Surface Complementarity in a Minibinder Against the Kinase RsbW

The surface that the binder covers is a patch of helices and loops with a greasy centre and a charged rim. Leucines, a phenylalanine and a tyrosine make up the centre; acidic side chains, with a few lysines and an arginine among them, surround it. The patch belongs to RsbW, a serine/threonine-protein kinase from Desulfovibrionaceae, and the sequence used may be a single domain of it. The binder is a minibinder of 68 residues. Every structure and every verdict on binding below is computed; nothing has been measured at the bench.

The target sequence is: MNSEFHITERFGSDLKNLSISAAMVKRCKKELSLPEEIAQKIDLAISEAVSNAIRHAEASKEDGIVLSLKLKGQNLIIRVEDNGPGFDFDNVTEPDLENHPSGGYGIFLIKQVMDKVEYKRVGIINKLTMTKNIAFGESEN

The starting binder sequence is: MTVEEIMEELEKAIESGNEEEFDKYMGKFLKAYMKSGKGNSSDIRNIYRFRREFRAVMVEKEEEEEEQ

Computed backbone of the complex, before any changes:
């Protein structure tokens, strides 16, 4: 395995396109030899992020969603971009969500399985960046 | 409400494709997960399963609507 892994797909706001993101995770798992548990966490986070982008971009069926996975050192950098209106990322932090709005718990789940989560709106583009450290060759046997 | 009762409601919401009920009970499941200390791999697997299954149902519904 070389030190460079970078795949990118662009697709529209159709829920069927979740199969594209699932295939990207399968490829990532195979090429980086990820343990099943780490791959499941990555898959969960990507599924939530892409579903969120699809829901937010519902007015556009164009190829306005970009999903990229890039290895940088021992960190897998995952970015989901969409051209929707965005959402209030900073208010999705509490686990006590008895009146949980639709979609709010998705960001909570992402934060539970990823090491770092950043969200930023630049012009009309929403950028969600997720980081997972995949250095699973731990010092223990 | 017990974790088992929450899981039963999630299964019902998945079978019916009821997004409001699914979101409601997924929130309750996550609350229970947080109370249990968050390290339970069985709970993570269940979260993944419920989310994946519900998405499959929603994709199927979208395909049916496109045929009409």
């Amino acid at each position: 395995m070389n030190s460079e892994f970078h795949i990118t797909e662009r697709f529209g706001s159709d829920l069927k396109n979740l199969s594209i993101s699932a295939a990207m995770v399968k490829r990532c798992k195979k090429e980086l030899s990820l343990p099943e548990e780490i791959a499941q966490k990555i898959d969960l986070a990507i599924s939530e992020a892409v579903s969120n982008a699809i829901r937010h971009a519902e007015a556009s069926k164009e190829d306005g969603i970009v999903l990229s996975l890039k290895l940088k050192g021992q960190n897998l950098i995952i970015r989901v971009e969409d051209n929707g209106p965005g959402f209030d990322f900073d208010n999705v932090t509490e686990p006590d969500l008895e009146n949980h709005p639709s979609g709010g718990y998705g960001i909570f789940l992402i934060k539970q399985v990823m090491d770092k989560v950043e969200y930023k709106r630049v012009g009309i583009i929403n950028k969600l960046t997720m980081t997972k450290n995949i250095a699973f060759g731990e010092s223990e046997n | 409400m017990t974790v088992e009762e929450i899981m039963e409601e999630l299964e019902k919401a998945i079978e019916s494709g009821n997004e409001e009920e699914f979101d409601k009970y997924m929130g309750k499941f996550l609350k229970a997960y947080m109370k249990s200390g968050k390290g339970n791999s069985s709970d993570i697997r269940n979260i993944y399963r419920f989310r994946r299954e519900f998405r499959a149902v929603m994709v199927e519904k979208e395909e049916e609507e496109e045929e009409q």

In the starting model, two binder helices carry the interface. On helix 2, Asp23, Met26, Leu30 and Met34 line up over target residues Tyr105, Phe108 and Leu109, while Glu19 and Lys31 form salt bridges with target Arg55 and Glu98. On helix 3, Tyr48 and Arg51 meet target Asp43, Leu44 and Glu48, with Arg55 close by. Further along, Val59 rests on target Leu15 and Lys16, and Glu62 and Glu66 lie near target Asp14, whose charge matches their own. Each round below applies one or two swaps to the incumbent, the best design so far, and compares the result with it.

Round 1. As a result of L30Y and R51S, predicted affinity toward the target is lost, and the incumbent stays. Leu30, on binder helix 2, covers target Tyr105, Phe108 and Leu109; Arg51, on helix 3, forms a salt bridge with target Glu48 and a hydrogen bond with target Tyr105. The model places neither new side chain reliably. Serine cannot supply the positive charge that faces Glu48, which may contribute, but the two swaps are not separated.

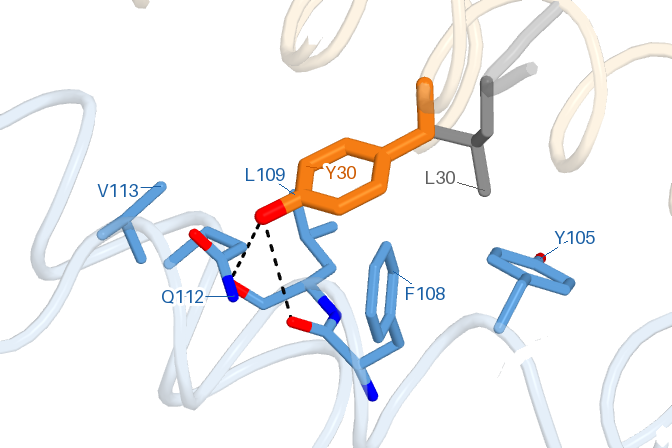
Close-up of L30Y, with the old side chain in gray, the new one in orange and target residues Tyr105, Phe108, Leu109, Gln112 and Val113 in blue. These views use one predicted model apiece and draw its polar contacts as dashes; the text counts only contacts that most of the models share.

Round 2. V59D is expected to weaken binding, so the incumbent is unchanged. Val59 sits on binder helix 3, where it lies against target Leu15 and the side chain of target Lys16. The model offers no dependable position for Asp59. A likely reason is that a charged carboxylate is a poor partner for greasy Leu15, even with a lysine next door.

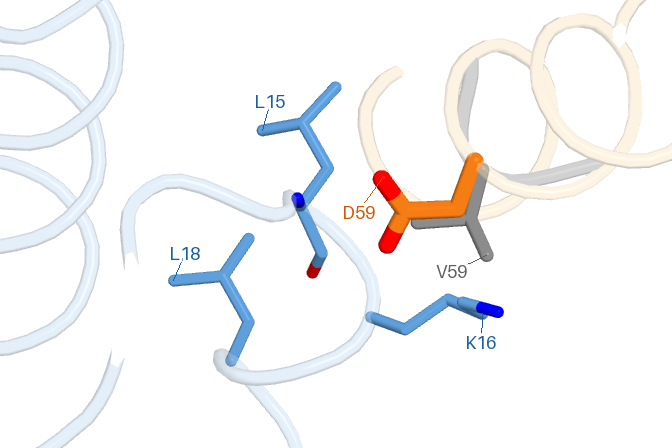
Close-up of V59D, laid onto the earlier design's pose, near target residues Leu15, Lys16 and Leu18.

Round 3. There is reason to expect that L30M and K38E together make binding to the target weaker, and neither is carried forward. Leu30 again starts against target Tyr105, Phe108 and Leu109, whereas Lys38, in the loop between the helices, makes only marginal contact with target Gln112. Neither replacement is placed with confidence. Methionine is itself greasy, so the contacts do not explain the decline, nor do they show which swap is responsible.

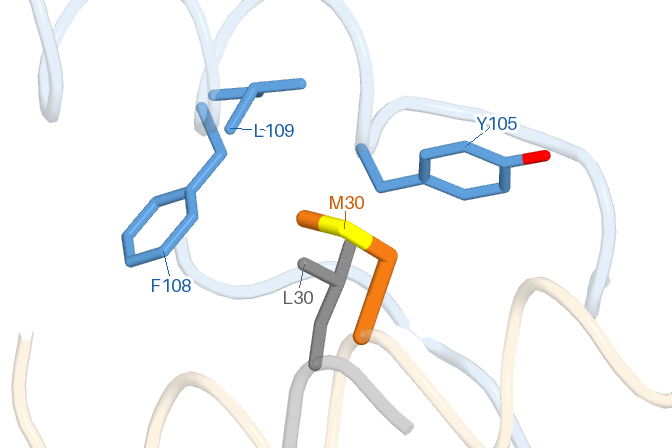
Close-up of L30M beside target residues Tyr105, Phe108 and Leu109.

Round 4. As a result of E19P and R51K, predicted affinity toward the target is neither gained nor lost, and the incumbent is retained. Pro19 gives up the salt bridge that Glu19 makes with target Arg55. Lys51 keeps the salt bridge with target Glu48 but drops the other contacts of Arg51, with target Leu44, Tyr105 and Leu109. Binder Arg55 also loses its contact with target Ser47. The positive charge preserved at position 51 may help to offset these losses.

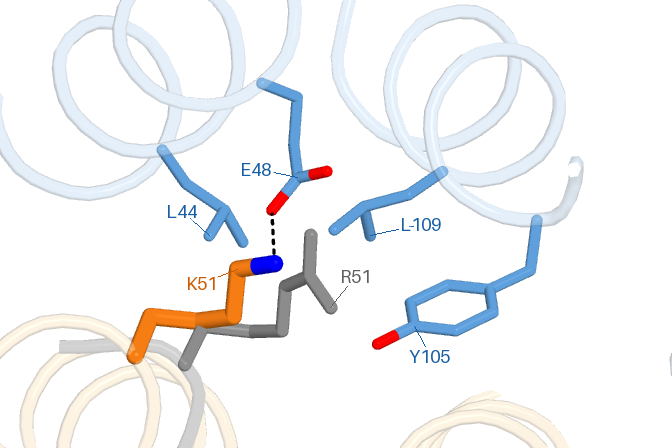
Close-up of R51K with target residues Leu44, Glu48, Tyr105 and Leu109.

Round 5. E63Q is expected to leave binding roughly as it is, and the incumbent stands. Glu63, on binder helix 3, only grazes target Lys16, and Gln63 does the same. Since the side chain has so little contact with the target, removing its charge probably matters little. Elsewhere the model loses the salt bridge between binder Glu19 and target Arg55, the contact of Asp23 with target Tyr105 and that of Leu30 with target Phe108, without a clear change in the overall prediction.

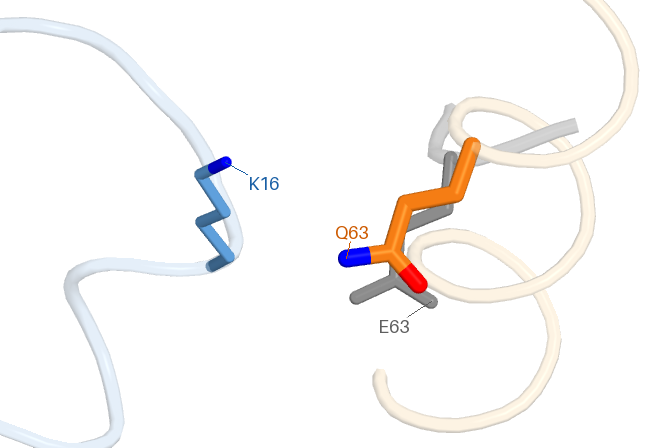
Close-up of E63Q near target residue Lys16.

Round 6. There is reason to expect that the pair L30W and R51H makes binding to the target weaker; the incumbent is kept. The swaps fall on Leu30, over target Tyr105, Phe108 and Leu109, and on Arg51, beside target Leu44, Glu48, Tyr105 and Leu109. Neither Trp30 nor His51 settles into a position the model trusts. Histidine is a less dependable source of positive charge opposite Glu48 than arginine, which may be part of the cause, though Trp30 could equally be at fault.

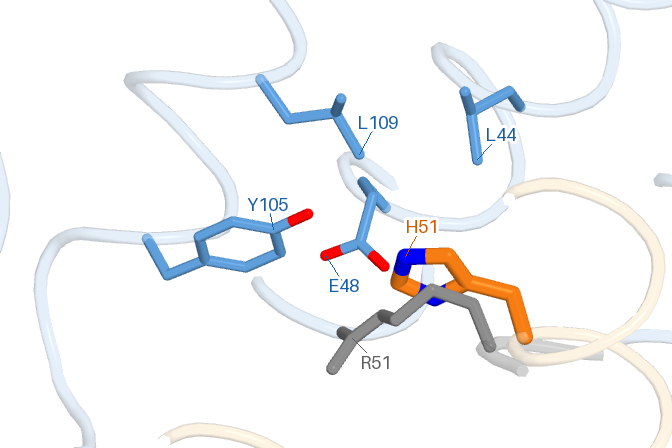
Close-up of R51H with target residues Leu44, Glu48, Tyr105 and Leu109.

Round 7. As a result of M26S and R51Q, predicted affinity toward the target is lost, and both swaps are dropped. Met26, on binder helix 2, lies over target Tyr105, and Arg51 holds its salt bridge with target Glu48. The replacements have no reliable modelled positions. Serine offers less greasy surface to Tyr105, and glutamine has no charge for Glu48; either change could account for the result, and the round cannot tell them apart.

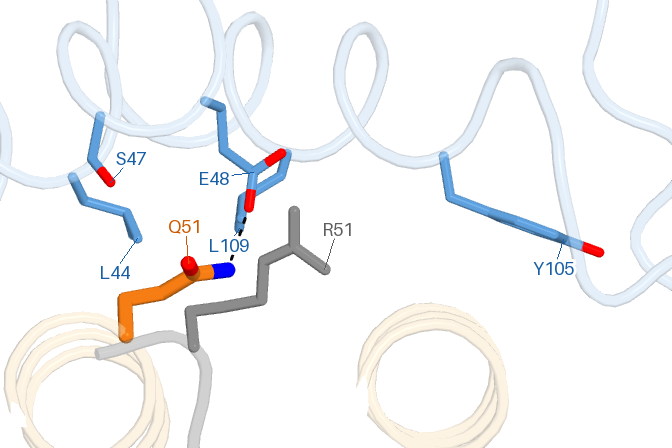
Close-up of R51Q with target residues Leu44, Ser47, Glu48, Tyr105 and Leu109.

Round 8. G27K is expected to improve binding, and Lys27 enters the incumbent. Gly27, on binder helix 2, has no side chain and makes no lasting contact with the target. Lys27 lies along target Leu97 and Tyr105, and its side chain hydrogen-bonds to the backbone of target His100 and Gly103. The gain probably comes from a long, polar-tipped side chain reaching a loop that glycine leaves untouched. It appears despite the loss of two modelled salt bridges, from binder Glu19 to target Arg55 and from binder Glu66 to target Lys16.

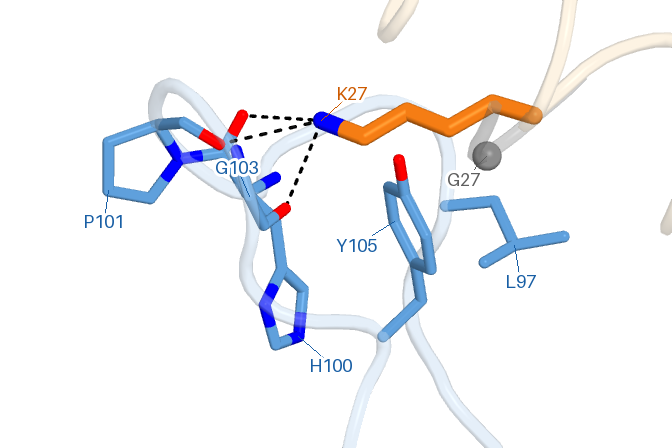
Close-up of G27K with target residues Leu97, His100, Pro101, Gly103 and Tyr105.

Round 9. There is reason to expect that Y33W and I44F together make binding to the target stronger, and both are carried forward. Trp33, on binder helix 2, rests on target Gln112 just as Tyr33 did. On helix 3, Ile44 touches target Lys41 and Val113, while Phe44 keeps these and adds Gln40 and Leu44. The larger aromatic face of Phe44 is a plausible source of the gain, but the swaps are never tested singly. The model also shows binder Glu19 paired with target Arg55 again, and a new hydrogen bond from binder Lys38 to target Gln112.

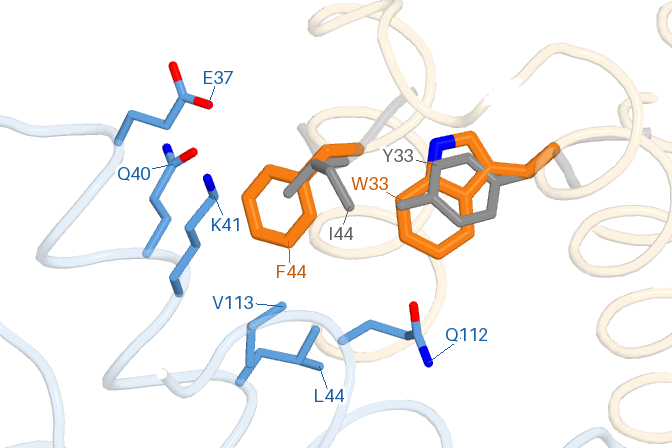
Close-up of Y33W and I44F with target residues Glu37, Gln40, Lys41, Leu44, Gln112 and Val113.

Round 10. As a result of R55F, predicted affinity toward the target is neither clearly gained nor lost, so Arg55 remains in the incumbent. This helix 3 residue forms a salt bridge with target Glu48 and a hydrogen bond with target Ser51. Phe55 gives up both, yet it still lies against Ser47, Glu48 and Ser51 and adds contact with target Leu18. Greasy contact with Leu18 may compensate for the lost polar bonds.

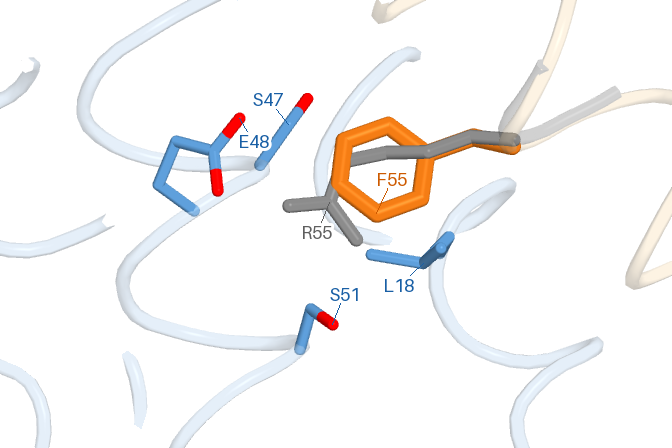
Close-up of R55F with target residues Leu18, Ser47, Glu48 and Ser51.

Round 11. Y48L is expected to weaken binding, and the incumbent keeps its tyrosine. Tyr48, on binder helix 3, touches target Gln40, Asp43 and Leu44 and hydrogen-bonds to Asp43. Leu48 retains Leu44 and gains Val113, but loses Gln40 and Asp43. Leucine's side chain cannot form a hydrogen bond with Asp43, which probably contributes. Neighbouring Phe44 also loses its contacts with target Gln40 and Leu44.

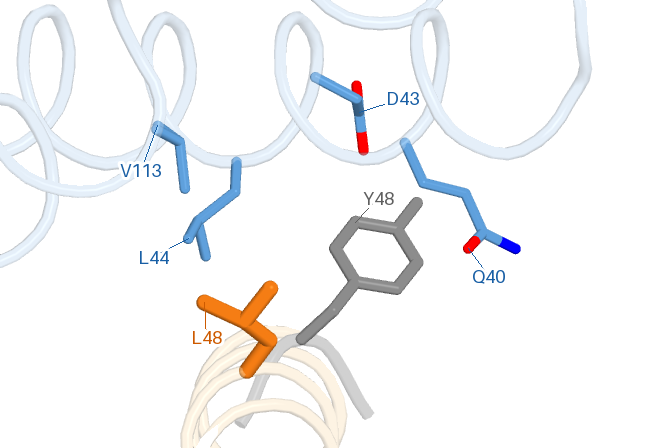
Close-up of Y48L with target residues Gln40, Asp43, Leu44 and Val113.

Round 12. There is reason to expect that R55F and E66K together make binding to the target stronger, and both join the incumbent. Phe55 makes the same contacts as in round 10, with target Leu18, Ser47, Glu48 and Ser51. Near the end of helix 3, Glu66 sits close to the like charge of target Asp14; Lys66 forms a salt bridge with it instead. Because R55F alone leaves the same incumbent about level, the gain seems to depend on E66K, by itself or in combination, and the reversal of charge is a likely reason.

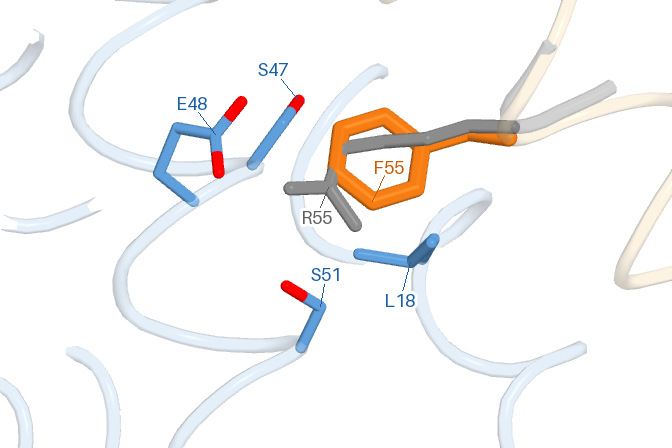
Close-up of R55F with target residues Leu18, Ser47, Glu48 and Ser51.

Round 13. As a result of K31H and M58F, a large share of the predicted affinity toward the target is lost, and neither swap is kept. Lys31, on binder helix 2, forms a salt bridge with target Glu98. His31 turns to target Leu97 and the backbone of target Pro95, leaving Glu98 unpaired. Met58, on helix 3, has only slight contact with target Leu15, and Phe58 has none that lasts. Losing the charge pair may contribute, but the contacts do not fully explain so large a drop, and the swaps are not separated.

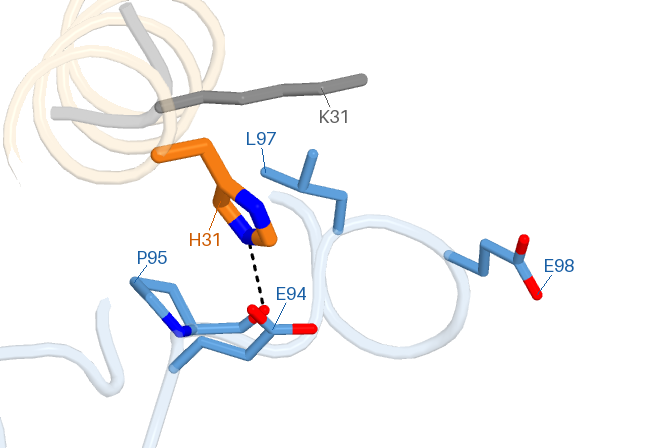
Close-up of K31H with target residues Glu94, Pro95, Leu97 and Glu98.

Round 14. S41K is expected to leave binding about as it is, and Ser41 stays in the incumbent. At the start of binder helix 3, Ser41 makes no steady contact with the target. Lys41 comes only marginally near target Glu37 and forms no salt bridge in the model, so the opposite charge probably has little effect. Small contacts elsewhere, between Lys31 and target Glu98 and between Phe44 and target Glu37, disappear.

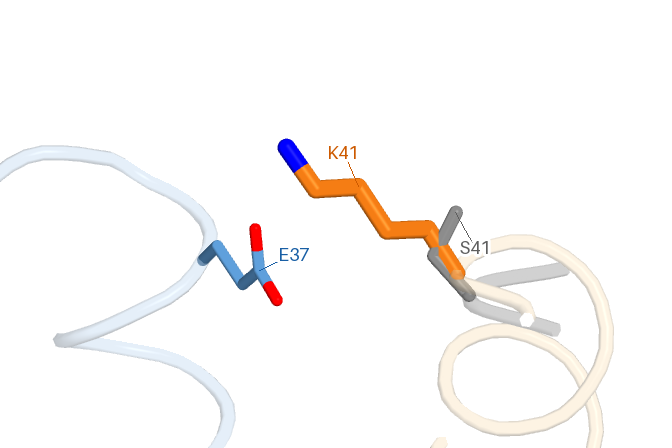
Close-up of S41K near target residue Glu37.

Round 15. There is reason to expect that E62R and E63D together make binding to the target weaker, and the incumbent is unchanged. Both positions are on binder helix 3, near target Asp14. Arg62 still rests on target Leu15 and relieves a like-charge approach, but it forms no salt bridge with Asp14. Asp63 loses the contact that Glu63 makes with target Lys16, perhaps because its side chain is shorter. Which swap does the harm remains open.

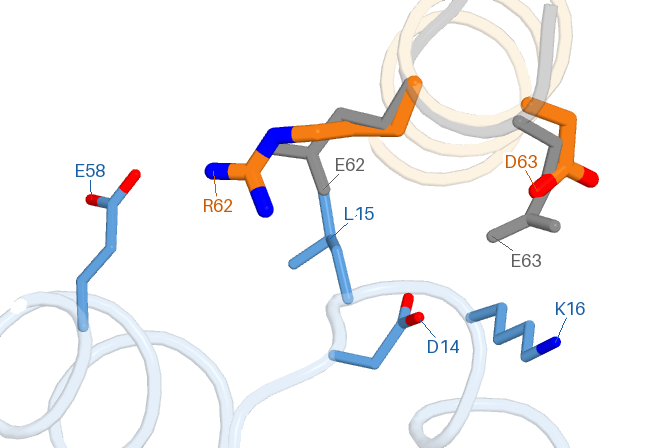
Close-up of E62R and E63D with target residues Asp14, Leu15, Lys16 and Glu58.

Round 16. As a result of R52K, predicted affinity toward the target is gained, and Lys52 is carried forward. Arg52, on binder helix 3, has no steady partner on the target. Lys52 forms a salt bridge with target Asp43 and a hydrogen bond with target Ser47. Both side chains are positively charged, so the difference probably lies in their size and shape rather than in charge.

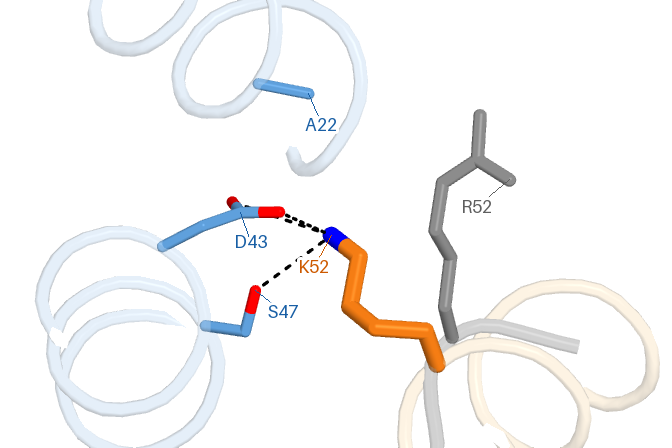
Close-up of R52K with target residues Ala22, Asp43 and Ser47.

The design from round 16 is the overall best, and it is predicted to bind far better than the starting one. It carries G27K, Y33W, I44F, R52K, R55F and E66K.

The final binder sequence is: MTVEEIMEELEKAIESGNEEEFDKYMKKFLKAWMKSGKGNSSDFRNIYRFRKEFFAVMVEKEEEEKEQ

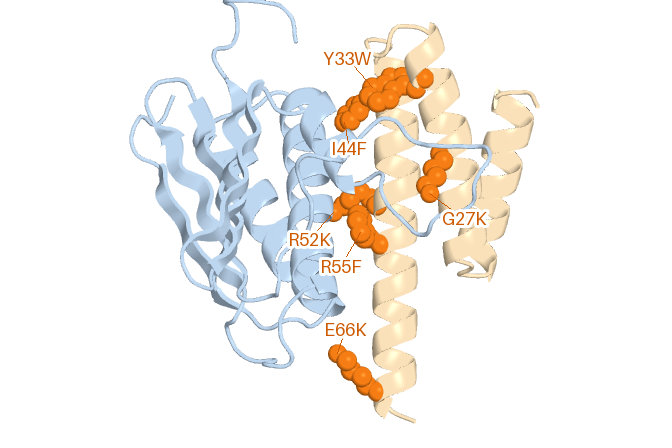
The whole final complex, with the target in pale blue, the binder in pale orange and the side chains that differ from the start as orange spheres.

What this target wants from a binder, as far as the predictions go, is a greasy core framed by well-placed charges. On helix 2, they favor leucine at position 30 over target Tyr105 and Leu109: tyrosine, methionine and tryptophan all fare worse there, though always alongside a second swap. Methionine at 26 suits Tyr105, with the same reservation about serine. Position 27 favors a lysine that reaches the loop around target Gly103, and position 31 appears to need a lysine facing Glu98.

On helix 3, tyrosine at 48 is favored for its contacts with target Asp43, and lysine at 52 pairs with the same residue. Position 51 seems to need a lasting positive charge opposite target Glu48: lysine holds level, while serine, histidine and glutamine do not, each in a paired test. Phenylalanine at 44 looks favorable beside target Leu44 and Val113, although it arrives with Trp33. Position 55 tolerates either arginine or phenylalanine. Valine at 59 suits target Leu15, where aspartate does not, and lysine at 66 is the likely better match for Asp14.

The predictions advise against placing a charge on Leu15 from position 59, removing the hydrogen-bonding group that meets Asp43, or giving up the positive charges that face Glu48 and Glu98. They also caution that adding a charge is not enough: at position 41 a lysine changes little, whereas at position 52 it finds a partner.